# Designing a minibinder against SarZ

The starting design is a 91-residue minibinder that lays two helices against SarZ, an HTH-type transcriptional regulator from Peptostreptococcus. All structures and effects on binding described here come from computation, not experiment.

Target: MKNQDKNLYYAISRTINMIQRDAEKIFSKYDLTRGQFSIMEVLHKNGESSIGNVQETILMTGGNIPVIVNNLIKKGLLVRKQDEADRRRYLLSLTDAGNNLISKVIPEHDALIKEFFSSVGSNEKNTLINIFNDLSAK

Starting design: QLSPAARKELRDFQEFLIYRGQRVEQLYQRYLAAKEAEAAAEASGDSEEAAELSEEADVLYLDLQERIAEYQEDKEQQAQKFEYILEEEAQ

This is the structural model for those sequences.
């Protein structure tokens, strides 16, 4: 097998592109972009967070997080407040409308991921997770 | 001499680019509709309605910018992926 490293790279790329294409159809149904979903998912899981913490948690390669945050605020899905303990920071949280929306989207997204990996055994999943965690821990 | 699997992958990727382009066009049409409604509200003197429609148009415009960026990124990836598949199938 020639160029095994490139073959692996493109296999990973194809796999993530397949998942992302199907996920896009879910996000579009709710009038969300991928970036908007990602920010809302983090805030749903972690609660009130600074923009910096959201940026560190999201491994998004596209989009401008401050711009996406401003759009979500204009949509009434997020609020931004100055941190009383550190006035140089702003804290983000979901509104009631934001929580209601993301609570519908997350289960559909989770179901997509579950179905996509349904043919992969648990041992194989654990092996892949460990490999990718090791690669990304640089 | 592309394999059946390689042909399907390229077709699926091309079909998704068409889907992305359609989403951009749909969002642009919603933006234009909001701008037209804003103008009509201004002409009728309903300044509160006009301000609400202006804000809606701003949101649609920002969403449109995000979707255009996604579409452009996917187009760049298509050329790279097509070139790679041709190289692998030629071996």
């Amino acid at each position: 097998m020639k160029n095994q490293d490139k073959n692996l790279y493109y296999a990973i790329s194809r796999t993530i592109n397949m998942i992302q294409r199907d996920a896009e159809k879910i996000f579009s149904k709710y009038d969300l972009t991928r970036g908007q979903f990602s920010i809302m998912e983090v805030l749903h899981k972690n609660g009130e967070s600074s923009i910096g913490n959201v940026q560190e948690t999201i491994l998004m390669t596209g989009g401008n997080i401050p711009v996406i945050v401003n759009n979500l605020i204009k949509k009434g899905l997020l609020v931004r407040k100055q941190d009383e303990a550190d006035r140089r920071r702003y804290l983000l949280s979901l509104t009631d409308a934001g929580n209601n929306l993301i609570s519908k989207v997350i289960p559909e997204h989770d179901a997509l991921i579950k179905e996509f990996f349904s043919s992969v055994g648990s041992n194989e999943k654990n092996t892949l997770i460990n490999i990718f965690n090791d690669l990304s821990a640089k | 001499q592309l394999s059946p699997a390689a042909r399907k992958e390229l077709r699926d990727f091309q079909e998704f680019l068409i889907y992305r382009g359609q989403r951009v066009e749909q969002l642009y049409q919603r933006y234009l509709a909001a701008k037209e409604a804003e103008a009509a509200a201004e002409a009728s003197g309903d300044s509160e309605e006009a301000a609400e429609l202006s804000e809606e148009a701003d949101v649609l415009y920002l969403d449109l910018q995000e979707r255009i960026a996604e579409y452009q990124e996917d187009k760049e990836q298509q050329a790279q992926k097509f070139e790679y598949i041709l190289e692998e199938e030629a071996q």

On binder helix 1, E9, R20 and R30 form salt bridges with target R14, E24 and D31, respectively. Binder F16 rests against target R21 and E24, and binder Y19 against target K25.

On helix 2, binder V59 and L62 cover target N71, K74 and K75. Binder D63, E66 and R67 make a polar network that includes target S28, T33, Q36 and N71. Farther along, binder Y84 meets target K6, N7 and Y10.

Each mutant is built on, and compared with, the template, meaning the best design so far. Mutations are always in the binder.

## Acidic contacts on both helices

D63->Q + E66->W + Q91->Y ranks worse than the starting design. In the template, binder D63 pairs with target K75, binder E66 hydrogen-bonds to target T33 and Q36, and binder Q91 has no stable partner. The mutant cannot be placed reliably, so its contacts are unknown. Removing both acids and adding a bulky indole plausibly disrupts this polar patch.

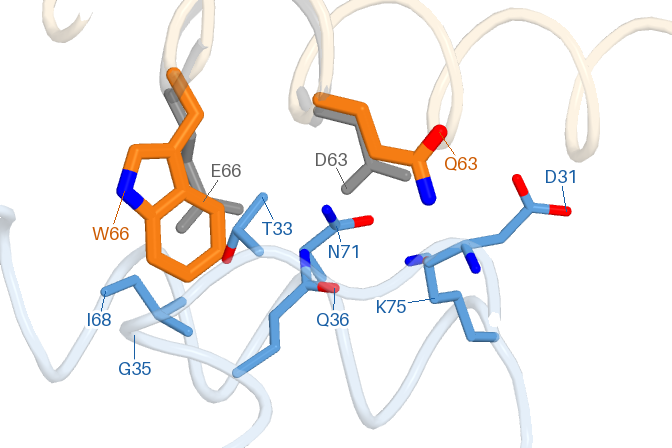
E66->W and D63->Q overlaid on the template's pose near target T33, Q36, N71 and K75, with old side chains gray, new ones orange and target residues blue. Each close-up shows one of several predicted models, with close polar atoms joined by dashes; the text goes by what most predictions agree on, which may be fewer bonds.

E9->Q + E55->Y + Q91->M is predicted to impair binding. Binder E55 only grazes target K74, so the clearest loss is the charge that lets binder E9 pair with target R14. That explanation is tentative, since this mutant also lacks a dependable pose.

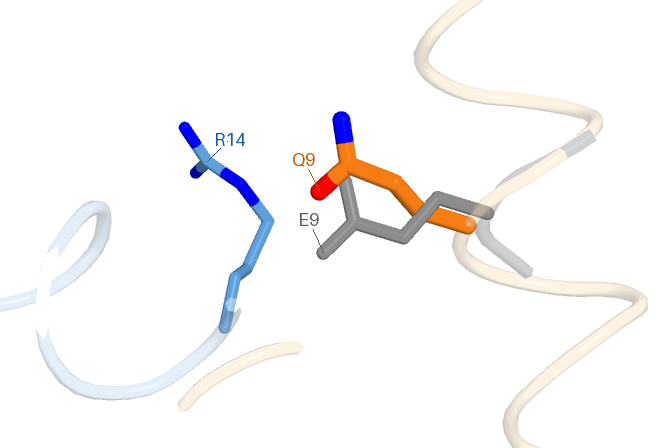
E9->Q beside target R14.

## Around target R14, K25 and T33

With Y19->F + E55->L + K81->Q, the modelled interface improves greatly. Binder F19 lies against target K25 as the tyrosine does, and binder L55 stays at the fringe of target K74. Binder K81 hardly engages, whereas Q81 packs against target R14 and hydrogen-bonds to its backbone and to target N17. Binder E70 also gains contacts with target R34. A neutral amide probably suits the arginine's surroundings better than lysine, though no mutation is tested alone. This mutant becomes the template.

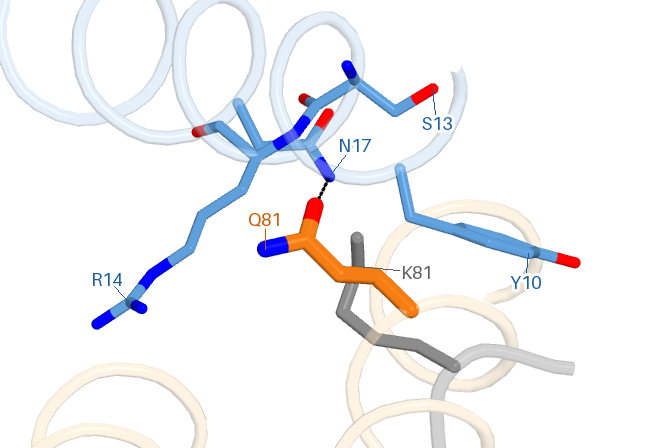
K81->Q among target Y10, S13, R14 and N17.

R67->L is expected to enhance affinity. Binder R67 hydrogen-bonds to target S28 and the backbone of target L32; leucine gives these up to pack against target T33. Nearby, binder F19 and R23 both gain contact with target E24. A compact nonpolar side chain may fit here better than a long charged one that is costly to strip of water. L67 is carried forward.

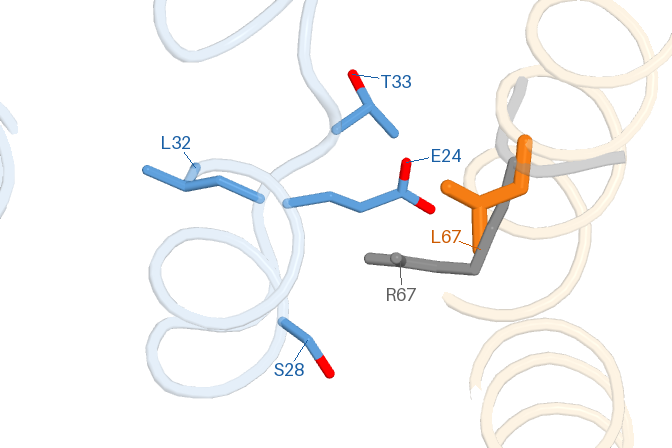
R67->L with target E24, S28, L32 and T33.

## The basic patches on either flank

V59->I leaves predicted binding about the same. Either branched side chain sits against target K74 and K75. Binder L62 gains contact with target K74 while binder D58 loses its salt bridge there, so the extra carbon appears only to redistribute contacts. The template keeps V59.

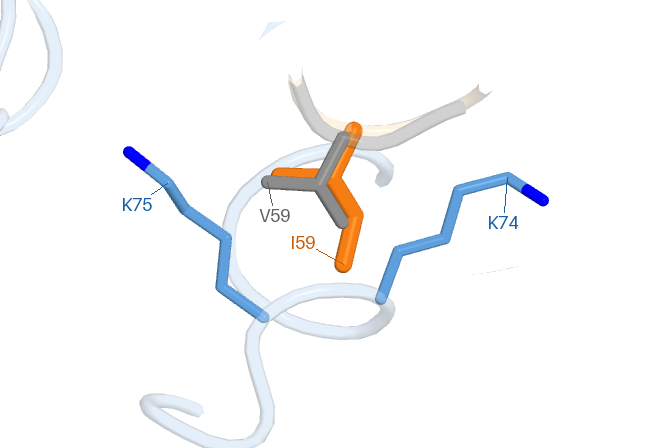
V59->I against target K74 and K75.

The modelled interface deteriorates with D74->Q + Q81->S + E88->S. Binder D74 loses its salt bridge to target R34, and serine seems too short to reproduce the packing of binder Q81 against target Y10 and R14. Binder position 88 is peripheral in both forms. Either of the first two losses could explain the result, and the mutant is dropped.

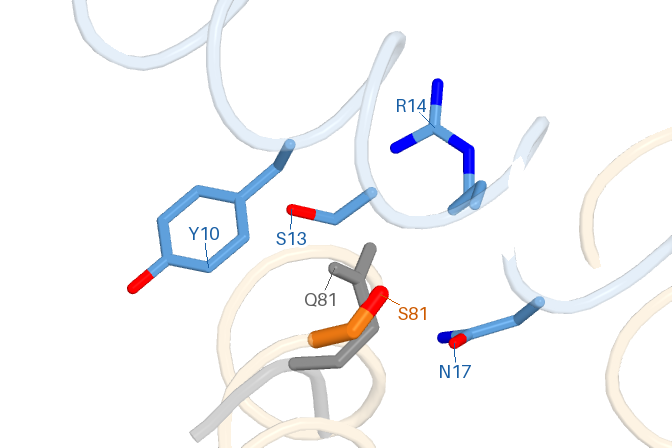
Q81->S near target Y10, S13, R14 and N17.

E9->R + D63->E + Q80->I ranks level with the template, which stays in place. Binder E63 preserves the hydrogen bond to target Q36 and the salt bridge to target K75, while binder I80 loses only a faint contact with target Y10. Binder R9 still leans on target R14, but with like charges in place of a salt bridge. The contacts do not make clear why this has no net cost.

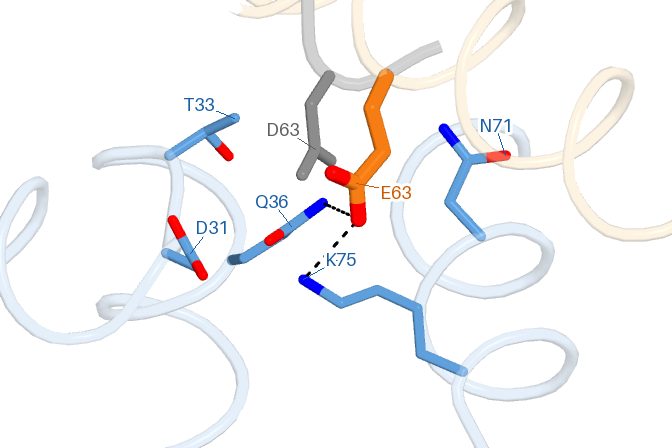
D63->E with target T33, Q36, N71 and K75.

## The rim near target R21 and Y10

F13->I + Y28->R + L53->A is predicted to boost binding. Binder F13 packs against target R21, which I13 scarcely reaches, and binder positions 28 and 53 have no lasting target contact before or after. These local contacts do not explain the gain. It may be indirect, as binder R20 now packs against target E24 and binder D63 hydrogen-bonds to target N71. All three mutations enter the template.

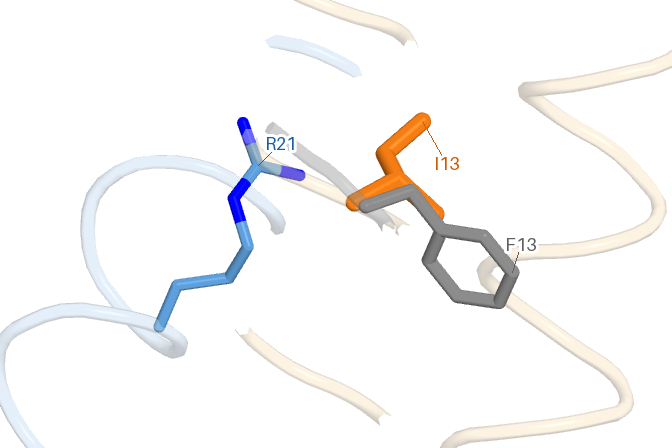
F13->I beside target R21.

E52->A + Q77->N + Y84->F makes no appreciable difference to the modelled interface and is not kept. Binder position 52 does not engage the target, and either amide at binder position 77 only brushes target N17. Binder F84 retains the packing against target Y10 but, lacking a hydroxyl, loses the hydrogen bond to target N7. Binder E88 picks up a salt bridge with target R14.

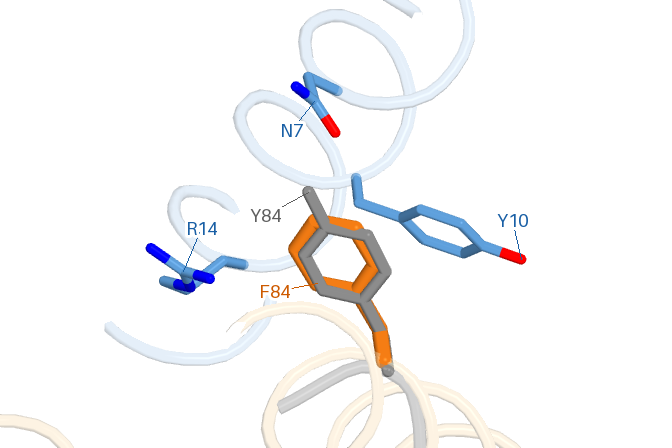
Y84->F with target N7, Y10 and R14.

For E36->A + E56->Q + Y84->F, expected affinity is essentially unchanged, and the template stands. Neither binder glutamate has a steady target partner, nor do the replacements. The ring at binder position 84 again stays on target Y10 without the bond to target N7.

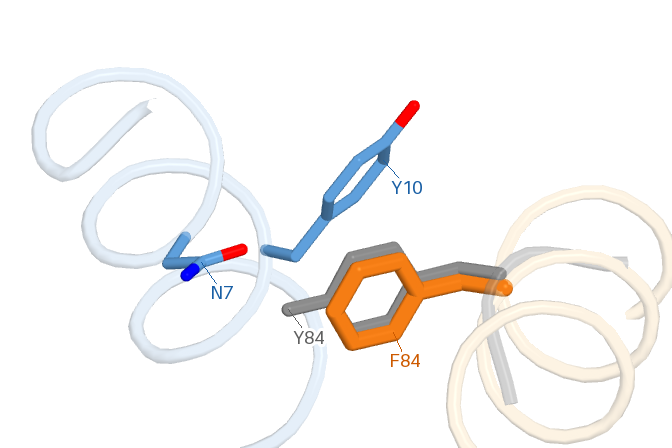
Y84->F next to target N7 and Y10.

## The target's E24 helix and Q36 patch

E9->D + F19->I + L67->M ranks far worse. Binder F19 spans target E24, K25 and S28, whereas I19 contacts target R21 instead. Binder F16 also leaves target E24, and binder R23 loses its hydrogen bond to target S28. Binder D9 keeps the salt bridge to target R14 but not to R21, and binder M67 packs against target T33. Losing the flat ring may shift helix 1 along the target, although the other mutations could contribute.

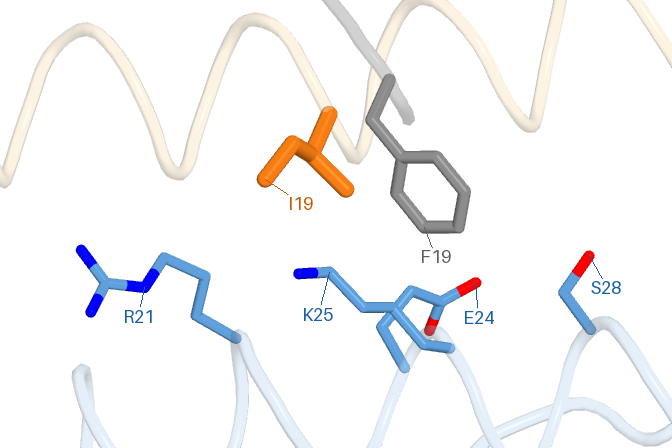
F19->I along target R21, E24, K25 and S28.

F19->Y + E66->D + E88->D is expected to reduce affinity. Binder Y19 hydrogen-bonds to target S28, but its packing narrows to target K25. The shorter binder D66 keeps hydrogen bonds to target Q36 and N71 while losing the one to T33 and the packing against Q36 and I68. Binder D88 gives up only a marginal contact. Poorer fit at binder position 19, 66 or both is a likely cause.

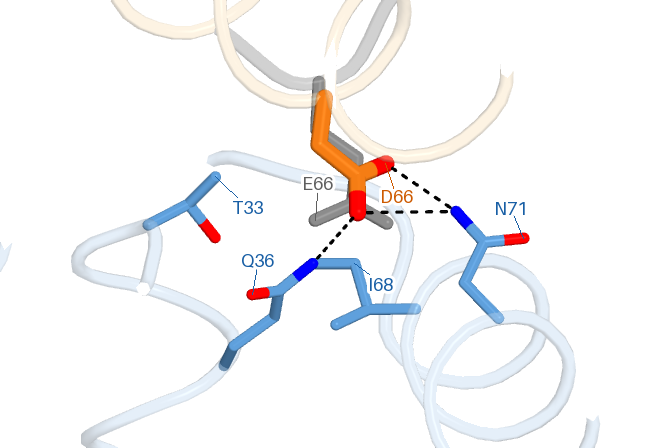
E66->D among target T33, Q36, I68 and N71.

## The edges at target K74 and N7

With L62->K, the ranking holds steady. Binder L62 lies against target N71 and K74; lysine keeps the former contact but brings a positive charge near the latter. A new salt bridge from binder D58 to target K74 may offset the repulsion. The template retains L62.

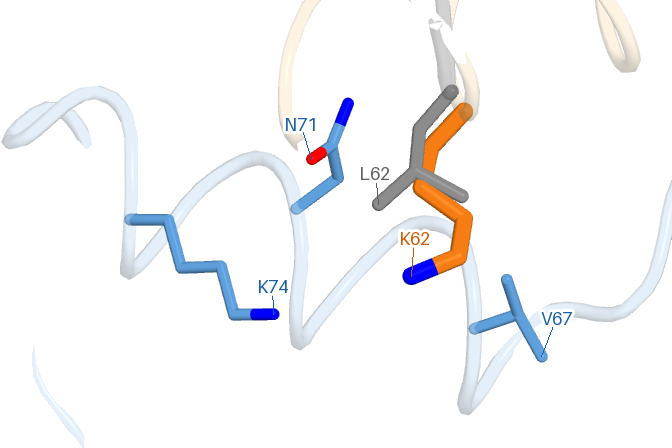
L62->K near target V67, N71 and K74.

Y84->F alone is predicted to have little effect on binding. Packing against target Y10 persists and the hydrogen bond to target N7 disappears, as in the combined mutants. The isolated change suggests that the hydroxyl is dispensable, but removing it offers no advantage, so binder Y84 stays.

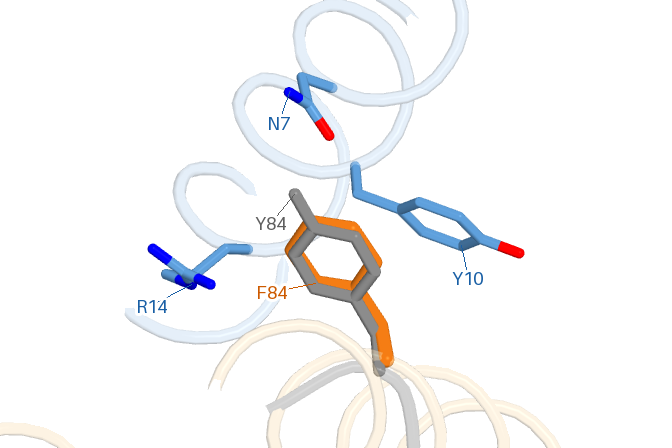
Y84->F facing target N7, Y10 and R14.

## The polar centre from target E24 to Q36

R20->L + R30->L + D63->F is predicted to diminish binding sharply. In the template, these binder residues form salt bridges with target E24, D31 and K75, and binder D63 also hydrogen-bonds to target Q36 and N71. No trustworthy pose emerges for the mutant. Nonpolar replacements would presumably leave those target groups without partners, but the share of each mutation is unknown.

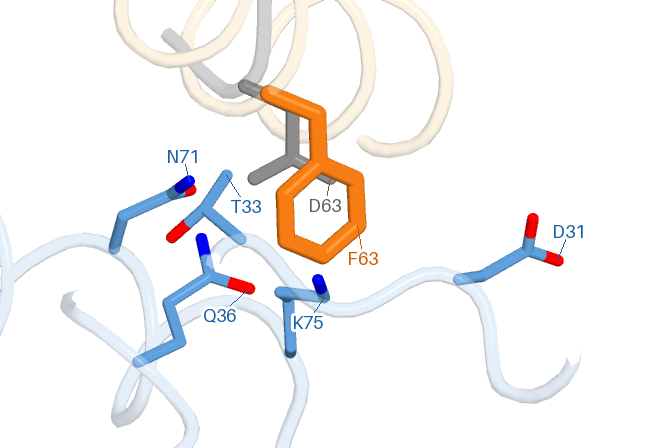
D63->F superimposed on the template's pose, with target D31, T33, Q36, N71 and K75.

R23->Q ranks about the same as the template and is not adopted. Glutamine preserves the hydrogen bond to target S28, though not arginine's packing against it. A neutral polar side chain therefore seems sufficient here.

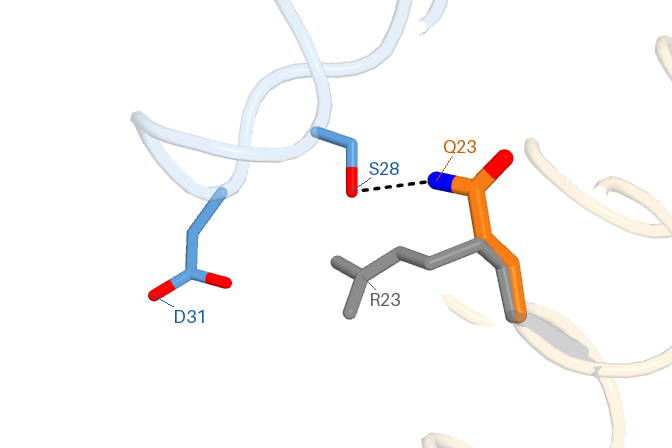
R23->Q beside target S28 and D31.

With D12->S + R23->A + E70->Q, the modelled interface deteriorates severely. Binder position 12 remains marginal, and binder A23 loses contact with target S28. Binder E70 packs against target T33 and R34 and hydrogen-bonds to the backbone of R34 and G35, whereas Q70 hardly engages the site. A carboxylate is well suited to backbone amides at the start of a helix, which may outweigh its closeness to target E24. That loss cannot be separated from the one at binder position 23, and the template is unchanged.

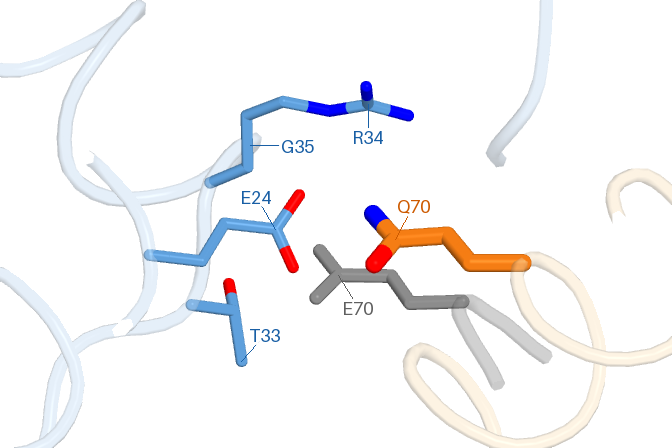
E70->Q with target E24, T33, R34 and G35.

## The whole interface

The best design carries F13->I + Y19->F + Y28->R + L53->A + E55->L + R67->L + K81->Q. It ranks far better than the starting design, and its interface is predicted with confidence.

Best design: QLSPAARKELRDIQEFLIFRGQRVEQLRQRYLAAKEAEAAAEASGDSEEAAEASLEADVLYLDLQELIAEYQEDKEQQAQQFEYILEEEAQ

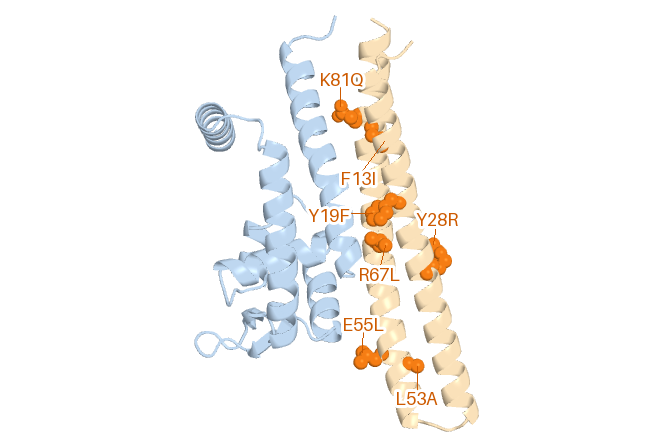
The final complex, with the target pale blue, the binder pale orange and side chains that differ from the start as orange spheres.

On binder helix 1, the predictions favor phenylalanine at position 19, lying across target E24, K25 and S28. Mutants that put tyrosine or isoleucine there rank worse, though always alongside other mutations. The favored arrangement also keeps binder R20 and R30 opposite target E24 and D31, and a hydrogen-bonding side chain at binder position 23, arginine or glutamine, for target S28.

On binder helix 2, they favor acids around a small nonpolar contact. Binder position 63 accepts aspartate or glutamate for target Q36 and K75, binder E66 and E70 engage the target's T33 to Q36 stretch, and binder D74 pairs with target R34. Leucine in place of arginine at binder position 67, beside target T33, is the only gain traced to a single mutation. Glutamine appears to suit binder position 81, against target R14, better than lysine or serine.

The edges are more forgiving: V59->I, L62->K and Y84->F each leave predicted binding about the same. The changes to avoid, judging from combined mutants, are replacing the central salt bridges with hydrophobic residues, shortening binder E66 or Q81, neutralizing the helix 2 acids that face the target, and removing the ring at binder position 19.